# A nanobody at the strand surface of a Daejeonella lipocalin-like protein

The binder covers a patch of strands and adjoining loops on a lipocalin-like domain-containing protein from Daejeonella. This surface mixes aliphatic and aromatic side chains with basic residues and an acidic loop. Structures and outcomes are all computed, not measured, so each statement about binding is a prediction from a modelled interface.

Target sequence: MKSIIITLFISLTGTLSTFAQCEENAMLNTSKTNLADPSGEPIGVKDERTVLRFSKTAIMLNIDGVDRGELKIVSQSCNWTVPYKEGKSVIKAKLNDWDYTLTIEGKEGRVNLHVVKNESDDSILSMTVDKFEKMN

Starting nanobody: QVQLQESGGGLVQAGGSLRLSCAVSGIIFSEYDMYWYRQAPGKQRELVAIIFDNGGTNYADSAKGRFTISRDNTKNTVYLQMDNLKPEDTAVYYCNAKGVSSDYWGQGTQVTVSS

Predicted complex (target, then binder):
Amino acid sequence: MKSIIITLFISLTGTLSTFAQCEENAMLNTSKTNLADPSGEPIGVKDERTVLRFSKTAIMLNIDGVDRGELKIVSQSCNWTVPYKEGKSVIKAKLNDWDYTLTIEGKEGRVNLHVVKNESDDSILSMTVDKFEKMN
Amino acid sequence: QVQLQESGGGLVQAGGSLRLSCAVSGIIFSEYDMYWYRQAPGKQRELVAIIFDNGGTNYADSAKGRFTISRDNTKNTVYLQMDNLKPEDTAVYYCNAKGVSSDYWGQGTQVTVSS
Repeated sequence: MKSIIITLFISLTGTLSTFAQCEENAMLNTSKTNLADPSGEPIGVKDERTVLRFSKTAIMLNIDGVDRGELKIVSQSCNWTVPYKEGKSVIKAKLNDWDYTLTIEGKEGRVNLHVVKNESDDSILSMTVDKFEKMN
Repeated sequence: QVQLQESGGGLVQAGGSLRLSCAVSGIIFSEYDMYWYRQAPGKQRELVAIIFDNGGTNYADSAKGRFTISRDNTKNTVYLQMDNLKPEDTAVYYCNAKGVSSDYWGQGTQVTVSS
């Protein structure tokens, strides 16, 4: 008459956050930019290929094959249950004197990018993400 | 120094036409999206039209079918052709250039449409 061995199934997934672009170099690309006013009303759609290349400290912005600037990352949060597919990053960055807030959210098989430019009250950018993945 | 200089405003009778121009210096014009806004006395500024750096356009509902935005990158100039003008189009019209990290405004040109 001895010992009950309780096999505790340890679910480690409930206590761990996994990261995506904030731990490694990554790429995100889109093909349409939806512009909205601050109330969320649509004001236009721009057909353009946007590529964001992430490093630990910066985001390289390329539009239609042209480098348009380097956003310096000021701070970010990354909370992904499935890297690049399910979760959320919020990134605060600067280009010159302009502050940007980029929000990447993966949910229900879609990834969306939302961008707010702090010095422009006239438009908010939203995009469905075509690709979001680790770069080697 | 960046400058946006609007021209082509004035007094016109209802049903008439005007062509606004905005000459831009001090930027790489081909990298900028160009906007026309207007503001009537006592009203909020409202978007009229956009022409993107790649040539795509969008119009506010009030402008569709009557106004045409265009650009000439060799002259660093954006235009607003306004046809079938109505008294409700009376406003100061502003040219605006938006880049990735920049937002520049002209001083405006008055458009007055008499009935």

Numbering is sequential along each chain, not by an antibody scheme. Residues belong to the binder unless marked as the target's. Each variant is built on the running best, initially the starting nanobody.

## CDR3 and position 35 in CDR1

The first variant is Y35F/S101H. Y35 grazes target L35, while S101 packs against target L95 and W98 and hydrogen-bonds to target N96 and, through backbone, W98. Set against the running best, its predicted binding is far inferior. F35 rests on target L35, but H101 loses the N96 bond and the W98 packing, suggesting that a ring fits poorly in place of the small hydroxyl.

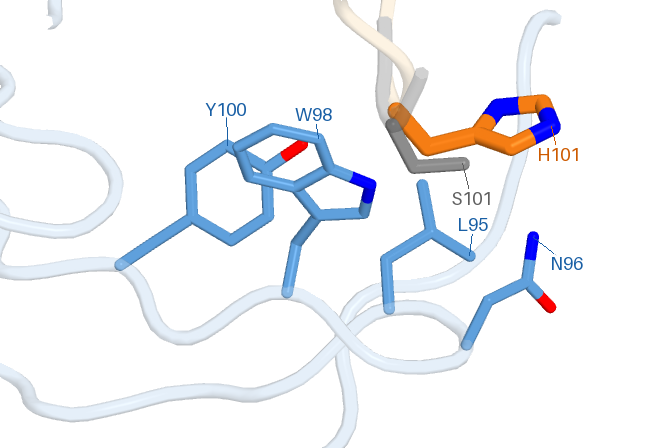
S101H beside target L95, N96, W98 and Y100, with the old side chain gray, the new one orange and target residues blue. In every panel, a dashed line is a polar contact in that particular model; the text follows the consensus of the predictions, so the two can differ.

G99D/S102Y changes two residues that only brush the target, at K117 and W98 respectively. The predicted effect on affinity is detrimental. Neither new side chain makes a firm contact, while V100 leaves target R68 and both S101 and D103 stop packing on target W98. The swaps may distort CDR3.

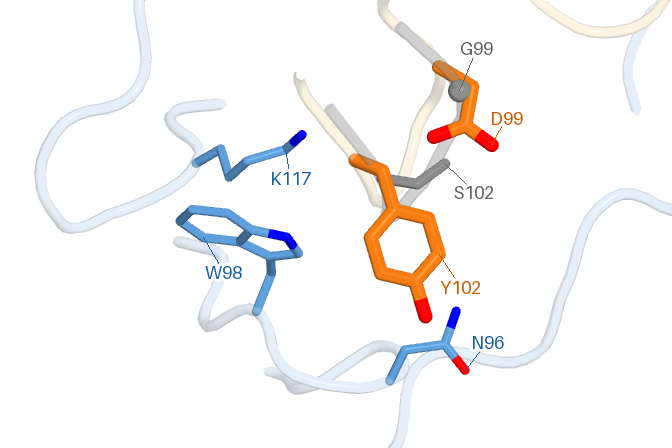
G99D and S102Y with target N96, W98 and K117.

## CDR2, CDR1 and the basic patch

In I50F/N58E, the original isoleucine lightly touches target I43 and the asparagine lies against target G44. Modelling places the variant far below the running best. No reliable pose emerges, possibly because larger side chains crowd this strand.

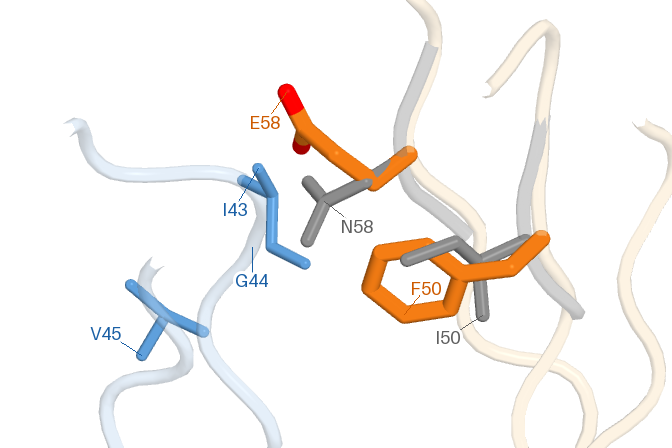
I50F and N58E overlaid on the earlier pose, with target I43, G44 and V45.

D53W/S101W replaces an aspartate salt-bridged to target K46 and R68, and the serine beside target L95, N96 and W98. Predicted binding is much lower. The complex cannot be modelled with confidence, plausibly because two bulky rings displace small polar partners.

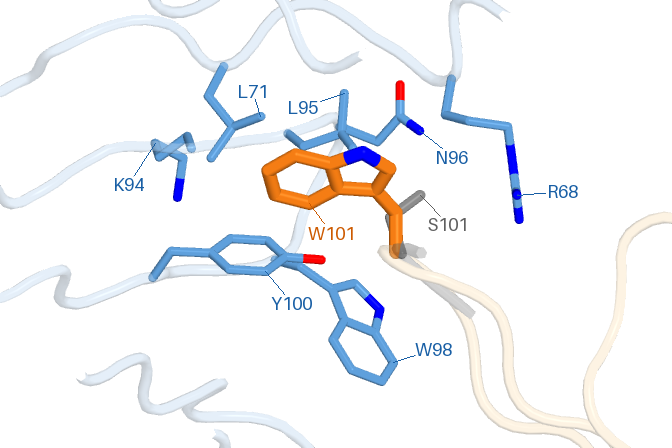
S101W overlaid on the earlier pose, near target R68, L95, N96, W98 and Y100.

E31D/D53N alters both partners of target R68 in CDR1 and CDR2: E31, with its backbone hydrogen bond, and D53, which also pairs with target K46. The variant is a predicted improvement and becomes the running best. D31 packs and forms a salt bridge with target R68, while N53 hydrogen-bonds to target K46. The shorter acid appears to take over the arginine, though neither swap is tested alone.

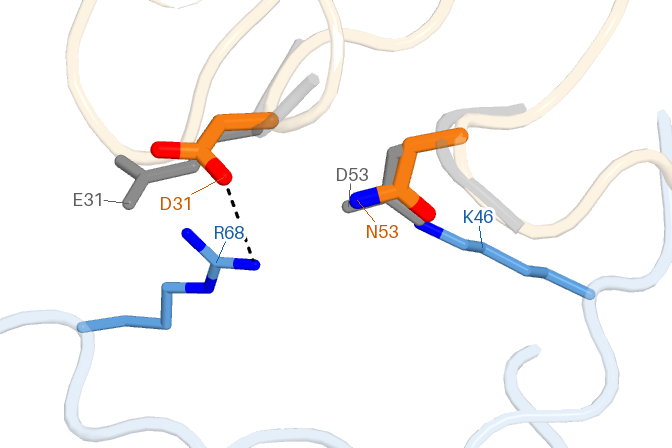
E31D and D53N with target K46 and R68.

D33E/N54H lengthens the acid salt-bridged to target K46 and replaces an asparagine bonded to the backbone of target D47. It is predicted to bind far less avidly than the running best. No dependable pose is found. Since the charge at 33 is preserved, reach and shape may be the problem.

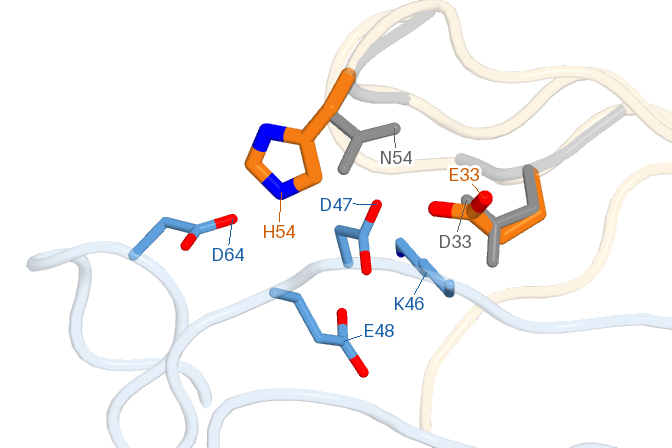
D33E and N54H overlaid on the earlier pose, with target K46, D47, E48 and D64.

I50Y/N53E changes the light contact with target I43 and the hydrogen bond to target K46. Against the running best, its computed binding is markedly inferior, and its placement is uncertain. Aspartate was accommodated at 53, so glutamate's length or the ring at 50 seems a likelier cause than charge.

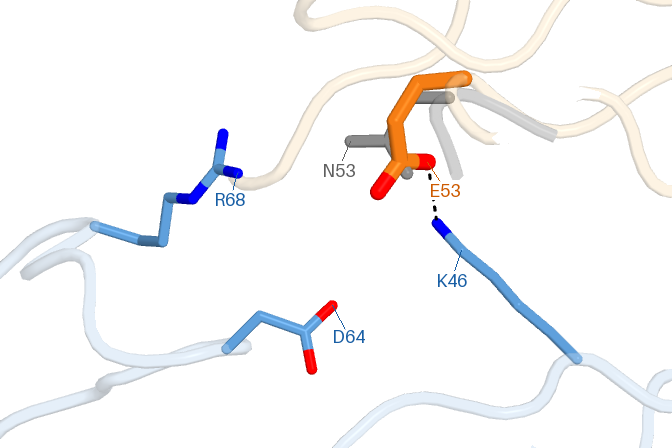
N53E with target K46, D64 and R68.

## CDR3 between the hydrophobic patch and the acidic loop

Y35M/V100M replaces the tyrosine near target L35 and a valine nestled against target L61, R68 and L95. The expected effect on affinity is strongly detrimental. M35 has no persistent contact. M100 keeps target L61 and the backbone bond to target Y100 but loses R68 and L95, so compact, branched valine probably fits better.

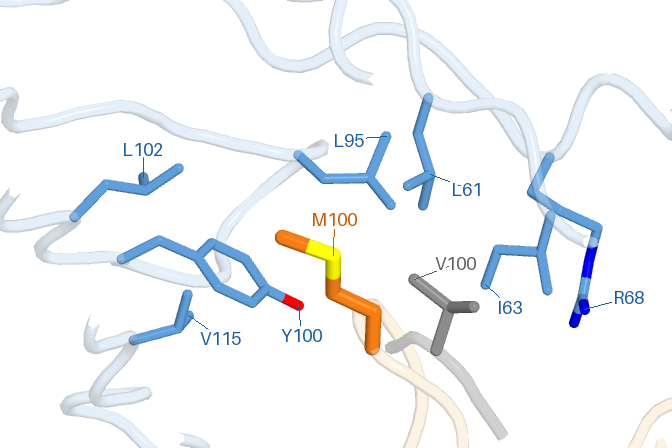
V100M among target L61, I63, R68, L95 and Y100.

In S102D/D103N, the serine skims target W98, and the aspartate packs on that ring close to the like charges of target D121 and D122. Modelling puts the variant level with the running best, which is retained. N103 keeps the packing without the charge and I50 settles on target I43, but D31 loses its salt bridge and S101 its packing on target W98. Gains and losses may cancel.

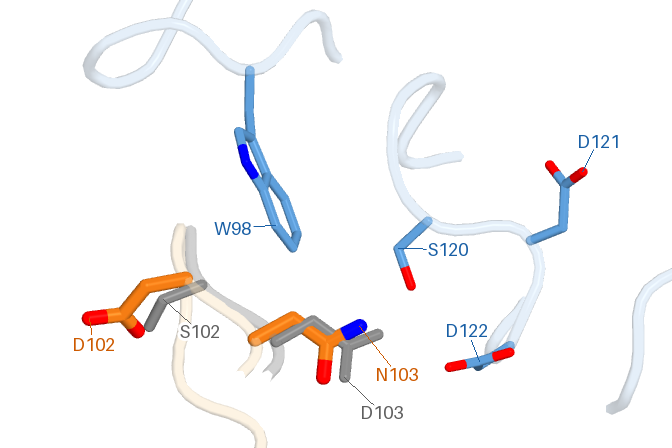
S102D and D103N with target W98, S120, D121 and D122.

Y35I/G99K swaps two marginal contacts, with target L35 and K117 respectively. Predicted binding is far lower, and no convincing pose results. Such slight contacts do not explain the loss; these residues may instead support the binder's own shape.

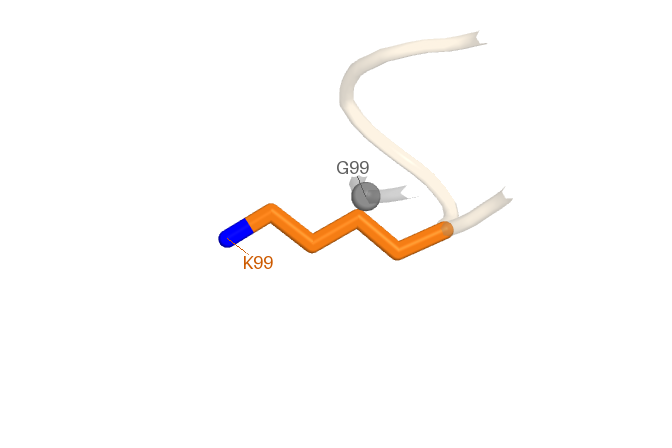
G99K, with no target residue close enough to be drawn.

I28T/D103N pairs a swap at a position lacking stable target contact with neutralization of the aspartate on target W98. It is expected to be an improvement and is carried forward. T28 stays clear of the target and N103 still packs on W98. Elsewhere, I50 packs on target I43 and V100 adds a backbone bond to target K117. Relief of repulsion from the acidic loop is plausible, but the contribution of I28T cannot be separated.

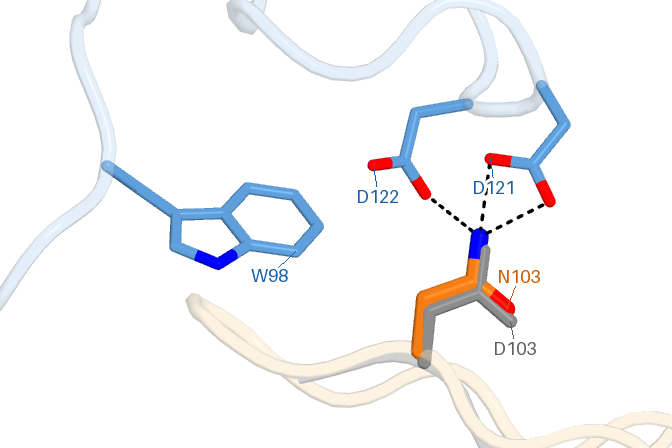
D103N with target W98, D121 and D122.

G55L/G99L replaces two glycines, the first without lasting target contact and the second previously seen just reaching target K117. The variant is predicted to bind less avidly than the running best. L55 finds no partner, L99 packs on target R68, and K98 pairs with target D122. However, V100 loses target R68, and S101 loses its N96 bond and W98 packing. Again, replacing G99 may rearrange the loop.

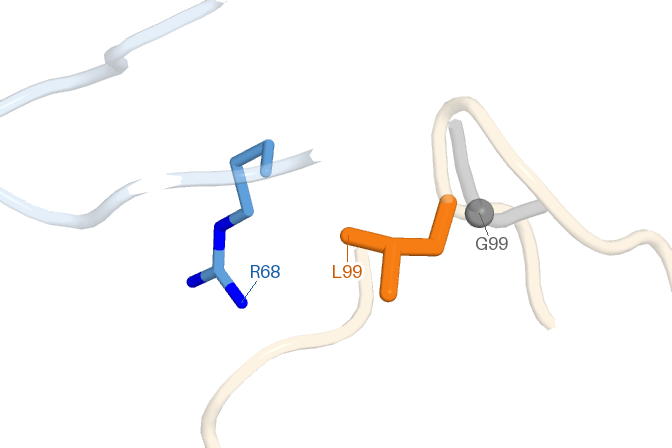
G99L beside target R68.

## Contacts across the three loops

D31N/I50R removes the acid paired with target R68 and the isoleucine packed on target I43. Compared with the running best, predicted binding is far inferior, with no trustworthy pose. A lost salt bridge and a charge against a hydrophobic partner could each contribute.

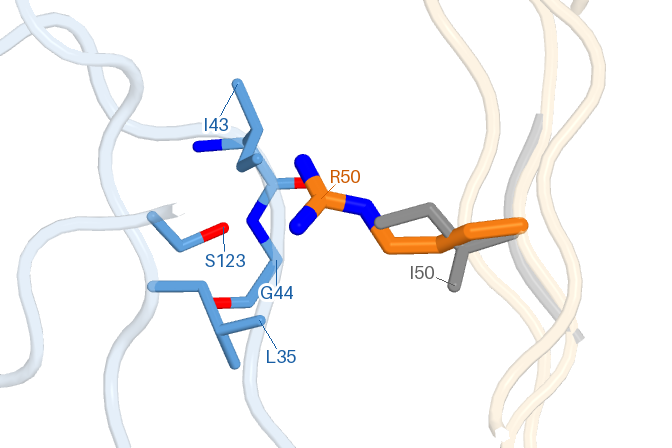
I50R overlaid on the earlier pose, with target L35, I43, G44 and S123.

N54R/S102T changes the hydrogen bond to the backbone of target D47 and the faint contact with target W98. The predicted effect on affinity is severely detrimental. R54 trades that bond for a salt bridge with target D64, and T102 remains peripheral. N58 gains packing on target I43 and K98 a salt bridge with target D122. The backbone bond may matter, but these contacts do not explain so large a drop.

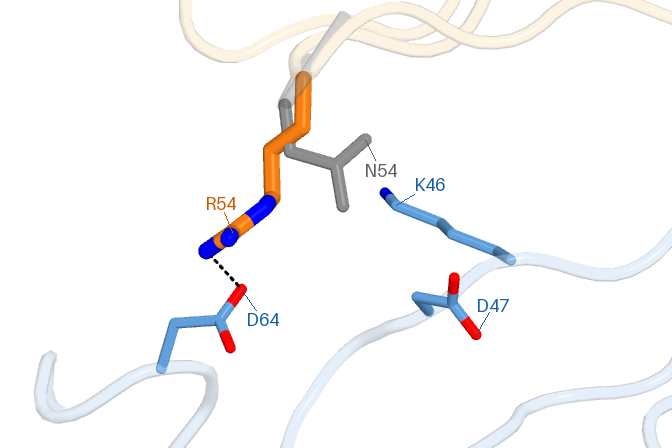
N54R with target K46, D47 and D64.

I50L/N53W alters the packing on target I43 and the hydrogen bond to target K46. Modelling ranks it far below the running best and yields no settled pose. Tryptophan probably suits this polar site poorly, which leaves the effect of leucine unresolved.

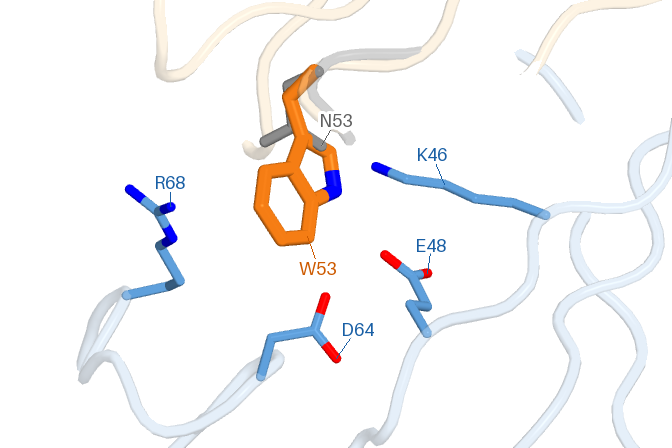
N53W overlaid on the earlier pose, with target K46, E48, D64 and R68.

In N58D/N103H, N58 lies on target G44 and bonds to the backbone of target I43, while N103 rests on target W98. Computed binding is much lower, and the pose is unreliable. Aspartate lacks the amide's hydrogen-bond donor, and histidine may crowd the tryptophan.

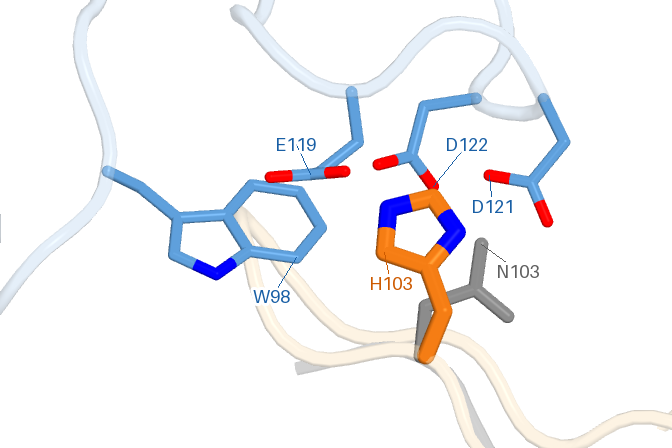
N103H overlaid on the earlier pose, with target W98, E119, D121 and D122.

D33N/Y35L neutralizes the salt-bridge partner of target K46 and replaces the tyrosine grazing target L35 and S123. It is predicted to be a major setback. No credible pose remains, which could reflect the lost charge, the lost ring or both.

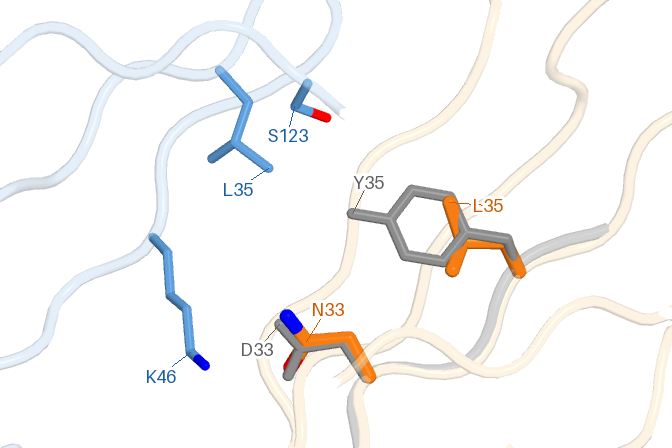
D33N and Y35L overlaid on the earlier pose, with target L35, K46 and S123.

Y35N/V100M changes the same tyrosine and the valine that packs on target L61, R68 and L95, with backbone bonds to target Y100 and K117. The variant is expected to bind less avidly than the running best. N35 makes no stable contact, although Y37 gains a bond to target D122. M100 reaches target I63 and keeps L61 and Y100, but loses R68, L95 and K117, again suggesting a poorer fit than valine.

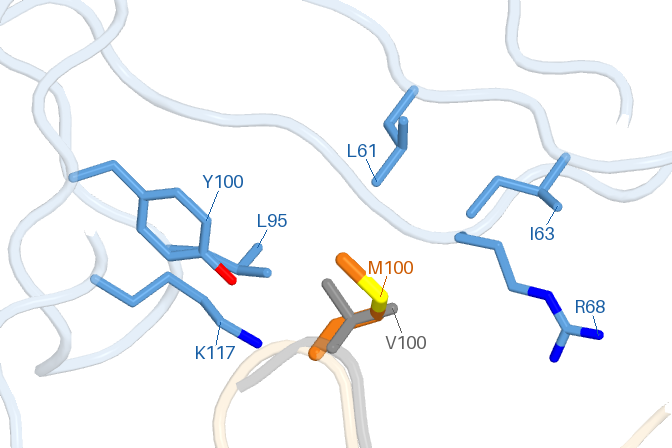
V100M with target L61, I63, R68, L95, Y100 and K117.

## The resulting interface

The best design overall is I28T/E31D/D53N/D103N, with a confidently modelled interface and better predicted binding than the start.

Final sequence: QVQLQESGGGLVQAGGSLRLSCAVSGITFSDYDMYWYRQAPGKQRELVAIIFNNGGTNYADSAKGRFTISRDNTKNTVYLQMDNLKPEDTAVYYCNAKGVSSNYWGQGTQVTVSS

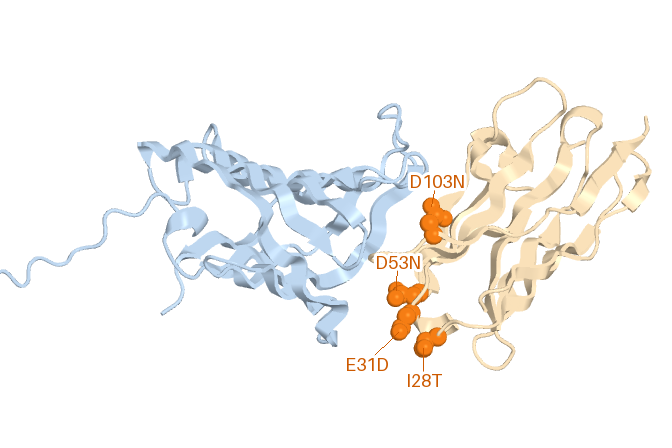
The final complex, with the target pale blue, the binder pale orange and side chains that differ from the start as orange spheres.

Because swaps come in pairs, single-position preferences remain inferences. At the basic patch, the predictions favor short polar side chains: D31 for target R68, D33 and N53 for target K46, and N54 for the backbone of target D47. Along the same strand, L47 and I50 cover target I43, F52 covers target L35, V45 and K46, and N58 meets target I43 and G44.

In CDR3, the predictions favor compact V100 against target L61, R68 and L95, small S101 at target N96 and W98, and neutral N103 on target W98 near the acidic loop. K98 and W105 add hydrogen bonds to target D121.

They argue against bulky side chains at 50, 53, 54 and 101, methionine at 100, and changes to D33 or N58. Y35 and G99 also appear worth keeping despite their slight contacts, since every variant replacing either is predicted to bind less well. A new contact offers little assurance when established packing or hydrogen bonds are lost with it.